# Antibody substitutions against a Thermosipho archease

The binder covers a surface where a helix lies beside strands and loops on the target, an archease domain-containing protein from Thermosipho. The helix presents acidic and nonpolar side chains, while the strands offer a mix that includes lysine, glutamine and aromatic rings.

Target sequence: MYREIDHTADIAFEIVNDTFLGLLEDILKIIHDTYKVENINCNIAKVQEYDIKENEDGVFDIVNDWIAAIELGYFPVKIEKDKKYKTTFCSYSKIEGETFKALTYHNLKIEKKANKLSIKVVFDI

Starting antibody Fv: VH: QVQLVQSGAEVKKPGASVKVSCKAFGYSNKNALIHWVRQAPGQGLEWVGWINMNSGETNYAQKFQGRVTMTRDTSISTAYMELSRLRSDDTAVYYCARSFVFILILYIWGQGTMVTVSS VL: DIQMTQSPSSVSASVGDRVTIACRASESIDDELNWYQQRPGKAPQLLIYAASNLLSGVPSRFSGSGSGTDFTLTINSLQPEDFATYYCQQEYTSTVTFGGGTKLEIK

Predicted starting complex, target first:
Amino acid sequence: MYREIDHTADIAFEIVNDTFLGLLEDILKIIHDTYKVENINCNIAKVQEYDIKENEDGVFDIVNDWIAAIELGYFPVKIEKDKKYKTTFCSYSKIEGETFKALTYHNLKIEKKANKLSIKVVFDI
Amino acid sequence: QVQLVQSGAEVKKPGASVKVSCKAFGYSNKNALIHWVRQAPGQGLEWVGWINMNSGETNYAQKFQGRVTMTRDTSISTAYMELSRLRSDDTAVYYCARSFVFILILYIWGQGTMVTVSS
Amino acid sequence: DIQMTQSPSSVSASVGDRVTIACRASESIDDELNWYQQRPGKAPQLLIYAASNLLSGVPSRFSGSGSGTDFTLTINSLQPEDFATYYCQQEYTSTVTFGGGTKLEIK
């Protein structure tokens, strides 16, 4: 006899970009493409600033901040760098796709290859 | 997976001060608010104030102006609340809670710290 | 400061009952009203944000409604774990105000 035990599955992505900001932009696109939220409303947008190092901890902190904000009704629509990193959040009405519980530290490492940066990201779902 | 862990219970005499700590574990964006909320035995929740972990900016409830000081040490992801000139009606459980700067939803709470003020 | 008034202060009910808890703000707070559950000896936990949005993992028997000054929390088909104290909280200003709480007791 066996039975199913509740278990969080993982999903992983490999990302390559020229810049650290580019890595974050690609992760944001993964979130957009996965969550498929509806009725984004930016009439009253919110901005979160980040004082981070451009390393794995910075990615971990920003991306998990995004996941937490989505749980509270605010979807990250833009990440940009102007002295500091900034995310713009807008409200939304509904999630049509799948969601992430967290970005994990599992194998989270930025590697430099010639003039490119790469990172592997593993999400709990 | 963010967790807030508070310092242990305190027993104080009237007129003394108490300093309670609240340490964040897991991911933590430093540009967040840590709120302090107290609850006297058998009573409701009472907001004391917040501190912005990044800037150090504070906002205190009117009732606590002049007696409360909130500080933080970003290097160890820890917020502090100090309450001075304690009196018996300051006996309460003191909670910390985290929100975003732009929306004051207290979505993560510490376990609470019992502060007892008695002669 | 914005005053938050909860009613009733306590409710006695049985498992399976429907309970409605009211919260009134002293001035309009749009939909910026949150609901928390506190079980005995535990820290409060967020249930509902922005008046009507259930936090992920909160059972669907909980619902919130209202805007402006008048808000309600409804629990359909009470379960044993629902016997707790419930607080509303406004976030319309840069400060936080809680309602006085509603204690839900088993009959």
């Amino acid at each position: 006899m066996y039975r199913e035990i509740d278990h969080t599955a993982d999903i992983a992505f490999e990302i390559v970009n020229d810049t650290f900001l580019g890595l974050l932009e690609d992760i944001l696109k993964i979130i957009h493409d996965t969550y498929k939220v509806e009725n984004i409303n930016c009439n009253i947008a919110k901005v979160q600033e980040y004082d981070i190092k451009e390393n794995e901890d910075g990615v971990f902190d920003i991306v998990n901040d995004w996941i937490a904000a989505i749980e509270l009704g605010y979807f990250p629509v833009k990440i940009e760098k102007d002295k500091k990193y900034k995310t713009t959040f807008c409200s939304y009405s509904k999630i049509e796709g799948e969601t992430f519980k967290a970005l994990t530290y599992h194998n989270l490492k930025i590697e430099k290859k010639a003039n490119k940066l790469s990172i592997k990201v593993v999400f709990d779902i | 997976q963010v967790q807030l862990v508070q310092s242990g219970a305190e027993v104080k005499k009237p007129g003394a001060s108490v300093k309670v700590s609240c340490k964040a574990f897991g991911y933590s964006n430093k540009n967040a608010l840590i709120h302090w909320v107290r609850q006297a035995p058998g009573q409701g929740l009472e907001w004391v104030g917040w501190i912005n972990m990044n800037s150090g900016e504070t906002n205190y409830a009117q009732k606590f102006q002049g007696r409360v000081t909130m500080t933080r040490d970003t290097s160890i992801s820890t917020a502090y609340m100090e309450l001075s000139r304690l009196r018996s009606d300051d006996t309460a459980v003191y909670y910390c809670a985290r929100s975003f700067v732009f929306i004051l939803i207290l979505y993560i709470w510490g376990q609470g710290t019992m502060v007892t003020v008695s002669s | 400061d914005i005053q938050m008034t909860q009613s009733p202060s306590s409710v006695s009910a049985s498992v399976g009952d429907r309970v409605t808890i009211a919260c009134r703000a002293s001035e309009s707070i749009d939909d910026e009203l949150n609901w928390y559950q506190q079980r005995p000896g535990k820290a409060p936990q967020l249930l509902i944000y922005a008046a009507s949005n259930l936090l992920s993992g909160v059972p669907s028997r909980f619902s919130g409604s209202g805007s402006g000054t008048d808000f309600t929390l409804t629990i359909n088909s009470l379960q044993p774990e629902d016997f707790a104290t419930y607080y509303c909280q406004q976030e319309y200003t840069s400060t936080v105000t809680f309602g006085g709480g509603t204690k839900l007791e088993i009959k």

No assay was performed, so every structure and every effect on binding here is a model's prediction. Numbering is sequential along each chain. Binder residues are labelled heavy or light, and residues without a chain label belong to the target. Each round alters the running best, initially the starting design.

## Round 1: heavy Asn29 to Leu

Q: Is the heavy Asn29 to Leu variant worse at binding than the running best?

A: No, it is predicted to be equivalent and is not kept. In CDR-H1, heavy Asn29 rests against Tyr50 and Asp65. Leucine finds no lasting partner, and light Tyr49 loses its packing against Glu71, suggesting that these contacts are dispensable.

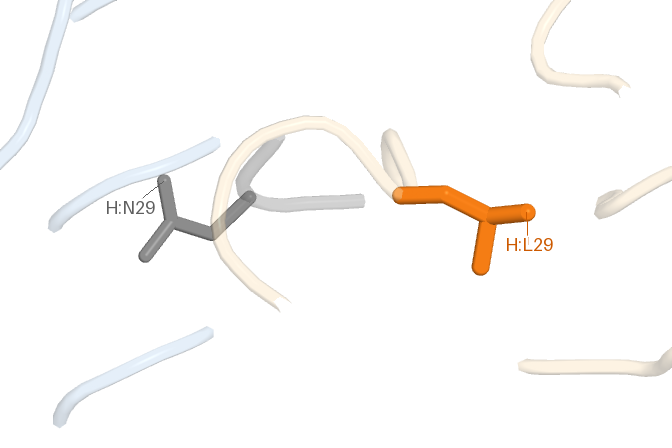
Heavy Asn29 to Leu is shown with the old binder overlaid on the new pose, old side chain gray and new orange; target residues, blue in other close-ups, are too distant to draw. Throughout, dashed lines are the polar contacts of just the one model drawn; some don't hold up in repeat predictions, and the text doesn't count them.

## Round 2: heavy Tyr27 to Asn

Q: Does heavy Tyr27 to Asn leave binding unchanged?

A: Yes, predicted binding is about the same, and tyrosine stays. This CDR-H1 ring lies against Phe60, Asn64 and Asp65 and hydrogen bonds to the Asn64 backbone. Asparagine meets only Asp61, so the ring appears unnecessary here.

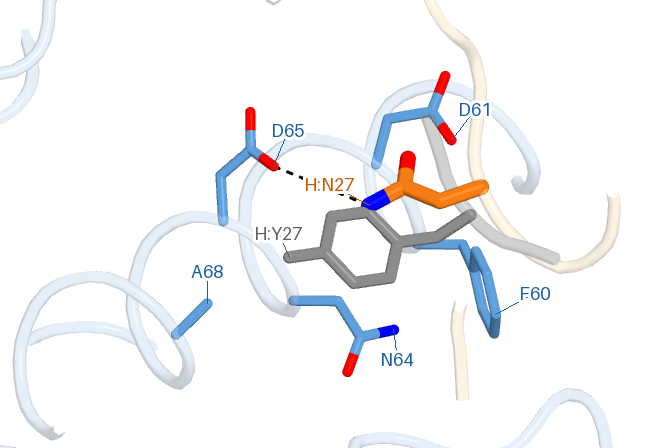
Heavy Tyr27 to Asn is shown with Phe60, Asp61, Asn64 and Asp65.

## Round 3: heavy Ile103 to Trp

Q: How should heavy Ile103 to Trp rank against the running best?

A: Far below it in predicted binding, so isoleucine stays. In CDR-H3, heavy Ile103 contacts Tyr74, and tryptophan adds Lys46 and Phe89. Among other shifts, however, heavy Phe102 leaves Tyr74 and heavy Asn31 loses its backbone hydrogen bond to Gln48. The extra bulk probably unsettles the surrounding fit.

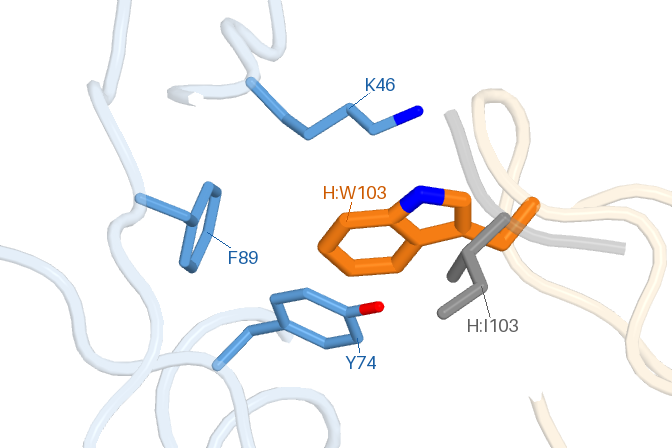
Heavy Ile103 to Trp is shown with Lys46, Tyr74 and Phe89.

## Round 4: heavy Phe100 to Pro

Q: Would heavy Phe100 to Pro likely compromise the binder's hold?

A: Yes, a weaker hold is predicted, and proline is dropped. Heavy Phe100, in CDR-H3, covers Asp65, Ala68, Ala69 and Leu72 on the helix. Proline reaches only Leu72, while heavy Asn31 and heavy Phe102 lose contacts with Gln48. Its small, rigid ring may both uncover the helix and reshape the loop.

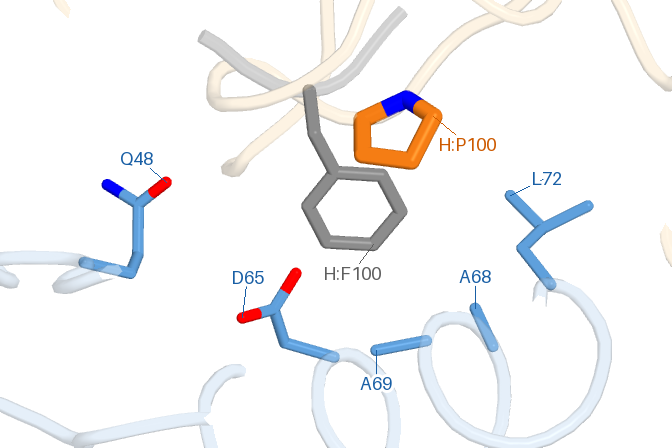
Heavy Phe100 to Pro is shown with Asp65, Ala68, Ala69 and Leu72.

## Round 5: heavy Asn29 to Met

Q: Does the heavy Asn29 to Met variant bind worse than the running best?

A: No, it is modelled as equivalent, and asparagine stays. Flexible methionine gives up Tyr50 and Asp65 without settling elsewhere on the target, again suggesting that those contacts contribute little.

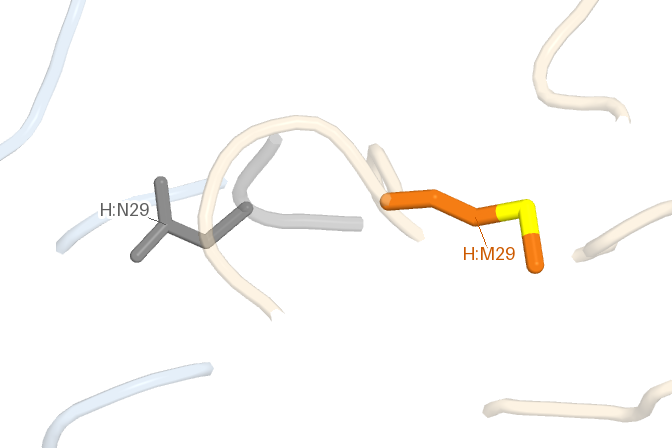
Heavy Asn29 to Met is overlaid on the new pose, with no target residue near enough to draw.

## Round 6: heavy Asn29 to Lys

Q: Does heavy Asn29 to Lys leave binding unchanged?

A: No, predicted binding goes down, and lysine is dropped. Contact with Tyr50 and Asp65 disappears, as does the packing of light Tyr49 against Glu71. Leucine has the same losses without a penalty, so the contacts do not explain this result.

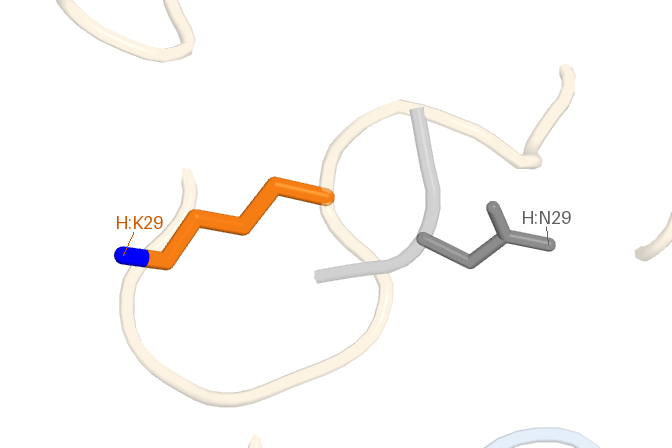
Heavy Asn29 to Lys is overlaid on the new pose, with no target residue near enough to draw.

## Round 7: light Leu55 to Ile

Q: Where should light Leu55 to Ile rank against the running best?

A: Level with it in predicted binding, so leucine stays. Both isomers only graze Glu71 and Leu72 from CDR-L2, and new packing between heavy Asn31 and Gln48 brings no evident benefit.

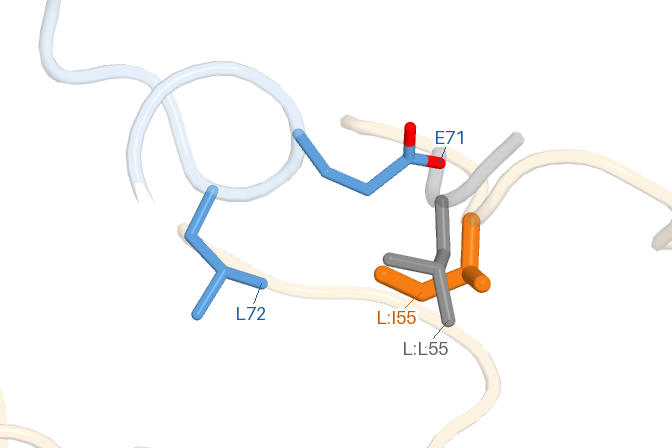
Light Leu55 to Ile is shown with Glu71 and Leu72.

## Round 8: heavy Phe100 to Tyr

Q: Would heavy Phe100 to Tyr likely loosen the binder's hold?

A: Yes, the predicted hold is far weaker, and phenylalanine stays. Tyrosine keeps the same helix contacts and adds hydrogen bonds to the Asp65 and Ala69 backbones, so contacts alone do not explain the drop. Burying a hydroxyl in a snug site may cost more than those bonds repay.

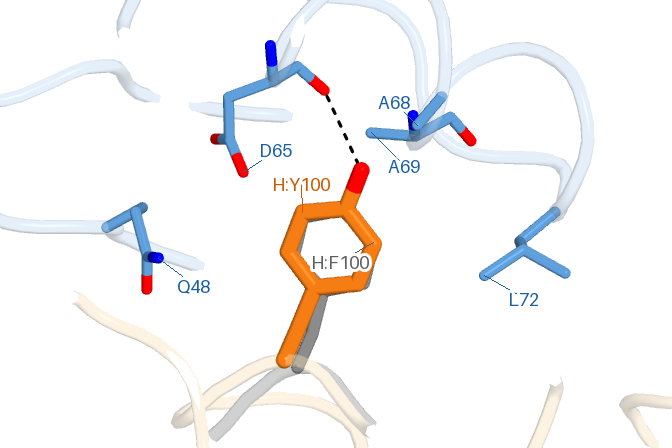
Heavy Phe100 to Tyr is shown with Asp65, Ala68, Ala69 and Leu72.

## Round 9: heavy Phe102 to Leu

Q: Is the heavy Phe102 to Leu variant worse at binding than the running best?

A: Yes, it is predicted to be far worse and is discarded. The CDR-H3 ring sits against Lys46, Gln48, Tyr74 and Phe89, whereas leucine merely brushes Lys46, Val47 and Gln48. Although heavy Ile103 gains Lys46, leucine seems to offer no firm interaction in the ring's place.

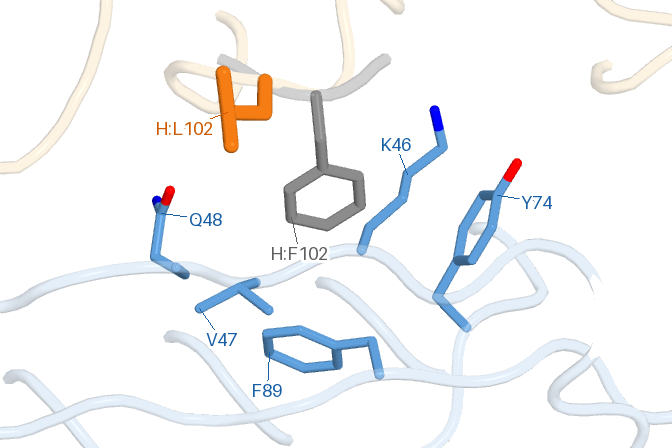
Heavy Phe102 to Leu is shown with Lys46, Val47, Gln48, Tyr74 and Phe89.

## Round 10: light Ser56 to Arg

Q: Does light Ser56 to Arg leave binding unchanged?

A: Yes, computed binding is about the same, and serine stays. Serine skims Glu71 from CDR-L2, while arginine lies against it and forms a salt bridge. The cost of restraining and partly dehydrating arginine may cancel that attraction.

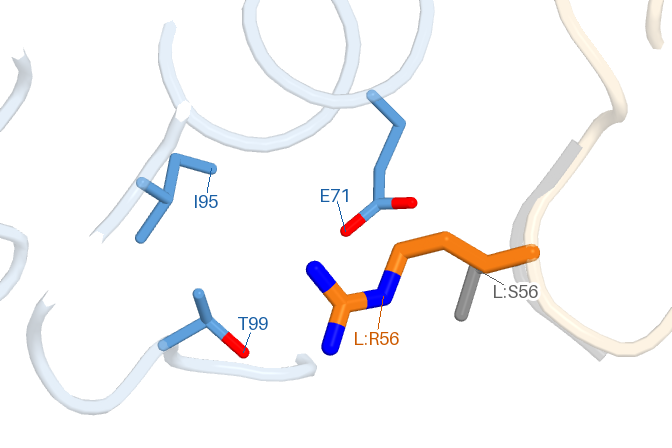
Light Ser56 to Arg is shown with Glu71, Ile95 and Thr99.

## Round 11: heavy Phe102 to Gln

Q: How should heavy Phe102 to Gln rank against the running best?

A: Above it in predicted binding, making it the new running best. Glutamine gives up the ring's contacts with Gln48, Tyr74 and Phe89, but lies along Lys46 and Val47 and hydrogen bonds to the Val47 backbone. Hydrogen bonds also form between the heavy Val101 backbone and Gln48 and between heavy Tyr27 and Asp65, while heavy Ile103 reaches Lys46. The amide probably suits this strand because it can bond to the backbone, which leucine's side chain cannot.

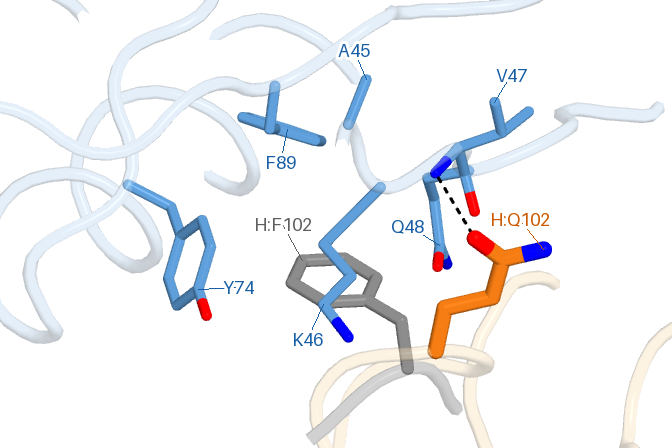
Heavy Phe102 to Gln is shown with Lys46, Val47, Gln48, Tyr74 and Phe89.

## Round 12: heavy Ser28 to Lys

Q: Would heavy Ser28 to Lys likely compromise the binder's hold?

A: Yes, the modelled hold weakens, so serine stays. Either residue makes a backbone hydrogen bond to Asp61 from CDR-H1. With lysine, heavy Asn29 gains a hydrogen bond to Asp65, but heavy Arg98 loses its salt bridge there and heavy Asn31 its bond to the Asp51 backbone. The harm may therefore be indirect.

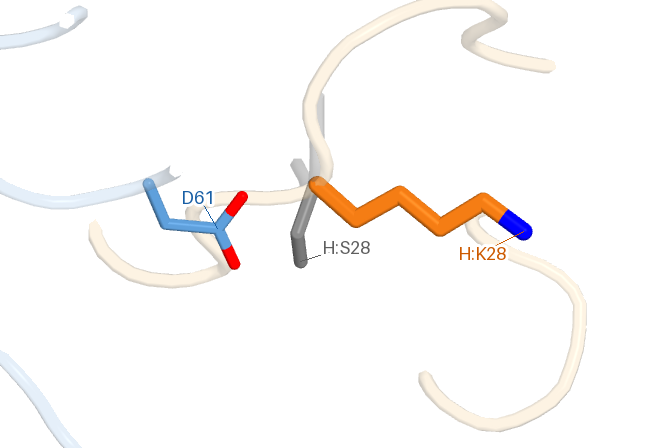
Heavy Ser28 to Lys is shown with Asp61.

## Round 13: heavy Phe100 to Tyr, alongside heavy Gln102

Q: Is the heavy Phe100 to Tyr variant worse at binding than the updated running best?

A: Yes, it is predicted to be far worse and is discarded. Phenylalanine now touches Gln48 as well as the helix. The tyrosine variant cannot be placed reliably, so no contacts are available to explain the result.

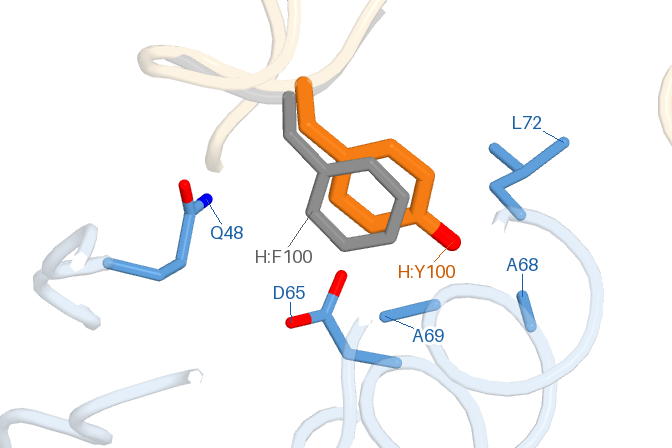
Heavy Phe100 to Tyr is shown with Gln48, Asp65, Ala68, Ala69 and Leu72.

## Round 14: heavy Phe100 to Met

Q: Does heavy Phe100 to Met leave binding unchanged?

A: No, predicted binding falls sharply, and phenylalanine stays. Methionine keeps Asp65 and Ala69 and gains Phe89, but abandons Gln48, Ala68 and Leu72. Heavy Gln102 also loses Lys46, and heavy Asn31 its bond to Asp51. Nonpolar character alone seems insufficient, though the contacts do not explain why proline's earlier penalty is milder.

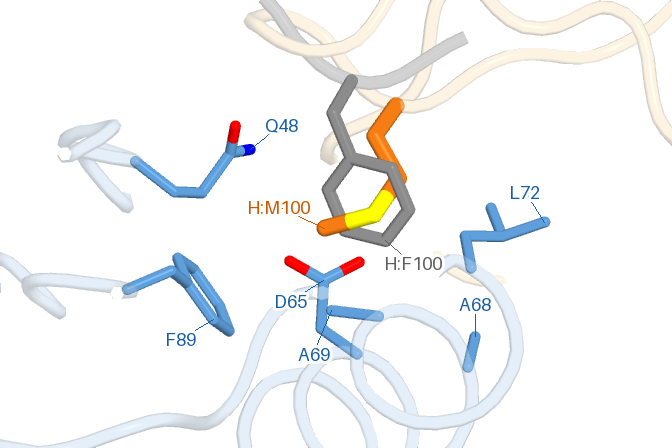
Heavy Phe100 to Met is shown with Gln48, Asp65, Ala68, Ala69, Leu72 and Phe89.

## Round 15: light Tyr49 to Thr

Q: Where should light Tyr49 to Thr rank against the running best?

A: Above it in predicted binding, and threonine is carried forward. The framework tyrosine covers Glu71, Leu72 and Gly73 and hydrogen bonds to the Glu71 backbone. Threonine touches only Leu72 and bonds to its backbone. New hydrogen bonds join light Asn53 to the Glu71 backbone, the light Ser56 backbone to Glu71, and light Glu91 to Tyr74, although heavy Asn31 loses its bond to Asp51. The smaller residue probably lets its neighbours approach.

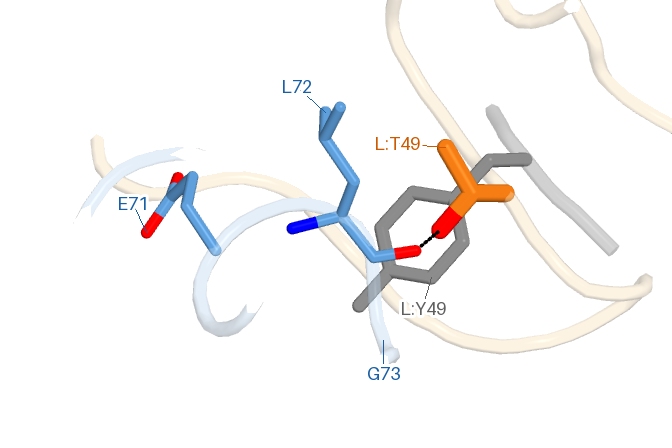
Light Tyr49 to Thr is shown with Glu71, Leu72 and Gly73.

## Round 16: heavy Asn31 to Trp

Q: Would heavy Asn31 to Trp likely compromise the binder's hold?

A: Unlikely; the hold is predicted to tighten, and this becomes the running best. In CDR-H1, asparagine touches Tyr50 and makes a backbone hydrogen bond to Gln48. Tryptophan preserves both, extends across Asp51, Ile52 and Asp61, and hydrogen bonds to Asp61. A broad ring with an NH donor plausibly suits this partly nonpolar, partly acidic patch.

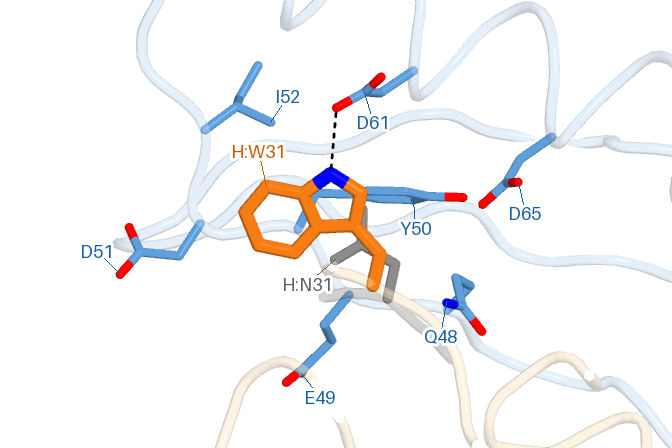
Heavy Asn31 to Trp is shown with Gln48, Tyr50, Asp51, Ile52 and Asp61.

## Round 17: light Glu32 to Tyr

Q: Is the light Glu32 to Tyr variant worse at binding than the running best?

A: No, it is computed to be equivalent, and glutamate stays. A CDR-L1 salt bridge with Lys46 gives way to glancing contact with Ile44, Lys46 and Tyr74, while heavy Phe100 gains Phe89. The bridge may contribute little, or the new contacts may offset its loss.

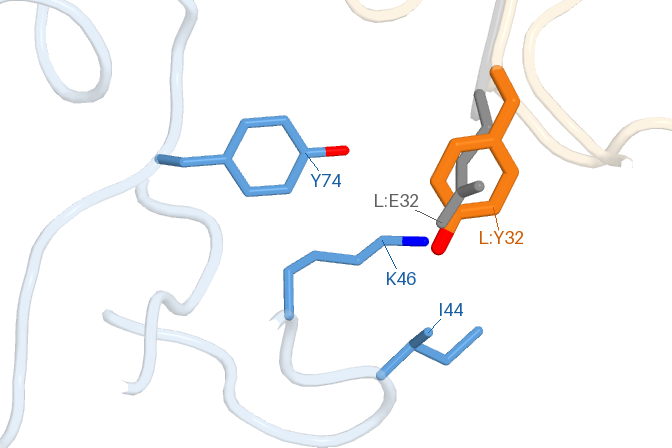
Light Glu32 to Tyr is shown with Ile44, Lys46 and Tyr74.

## The final design

The overall best combines heavy Phe102 to Gln, light Tyr49 to Thr and heavy Asn31 to Trp. It is predicted to bind far better than the start, and its interface is modelled with confidence.

Final sequences: VH: QVQLVQSGAEVKKPGASVKVSCKAFGYSNKWALIHWVRQAPGQGLEWVGWINMNSGETNYAQKFQGRVTMTRDTSISTAYMELSRLRSDDTAVYYCARSFVQILILYIWGQGTMVTVSS VL: DIQMTQSPSSVSASVGDRVTIACRASESIDDELNWYQQRPGKAPQLLITAASNLLSGVPSRFSGSGSGTDFTLTINSLQPEDFATYYCQQEYTSTVTFGGGTKLEIK

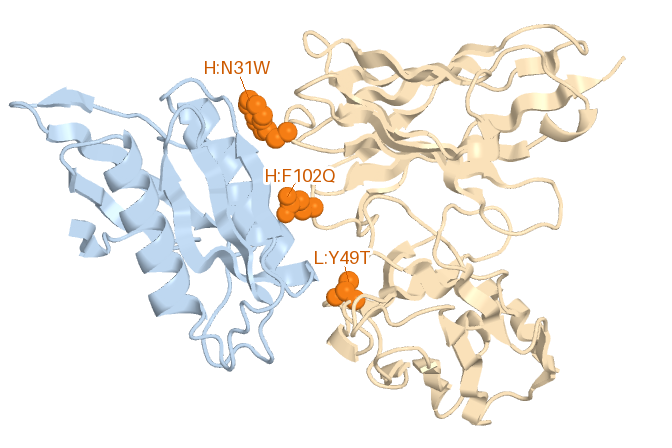
The final complex shows the target in pale blue, the binder in pale orange and the substituted side chains as orange spheres.

## What this target wants from a binder

The predictions favor phenylalanine at heavy 100, covering the helix around Ala68, Ala69 and Leu72. Along the strands, they favor glutamine's amide at heavy 102 for the Val47 backbone, with moderately sized isoleucine at heavy 103. Heavy 31 benefits from tryptophan's broad ring and hydrogen bond donor, while small, polar threonine at light 49 appears to help its neighbours reach Glu71 and Tyr74.

The predictions disfavor tyrosine, methionine or proline at heavy 100, leucine at heavy 102, tryptophan at heavy 103, and lysine at heavy 28 or 29 despite nearby acidic target residues. Added contacts alone do not ensure better predicted binding, so each substitution is best judged together with its effects on the rest of the interface.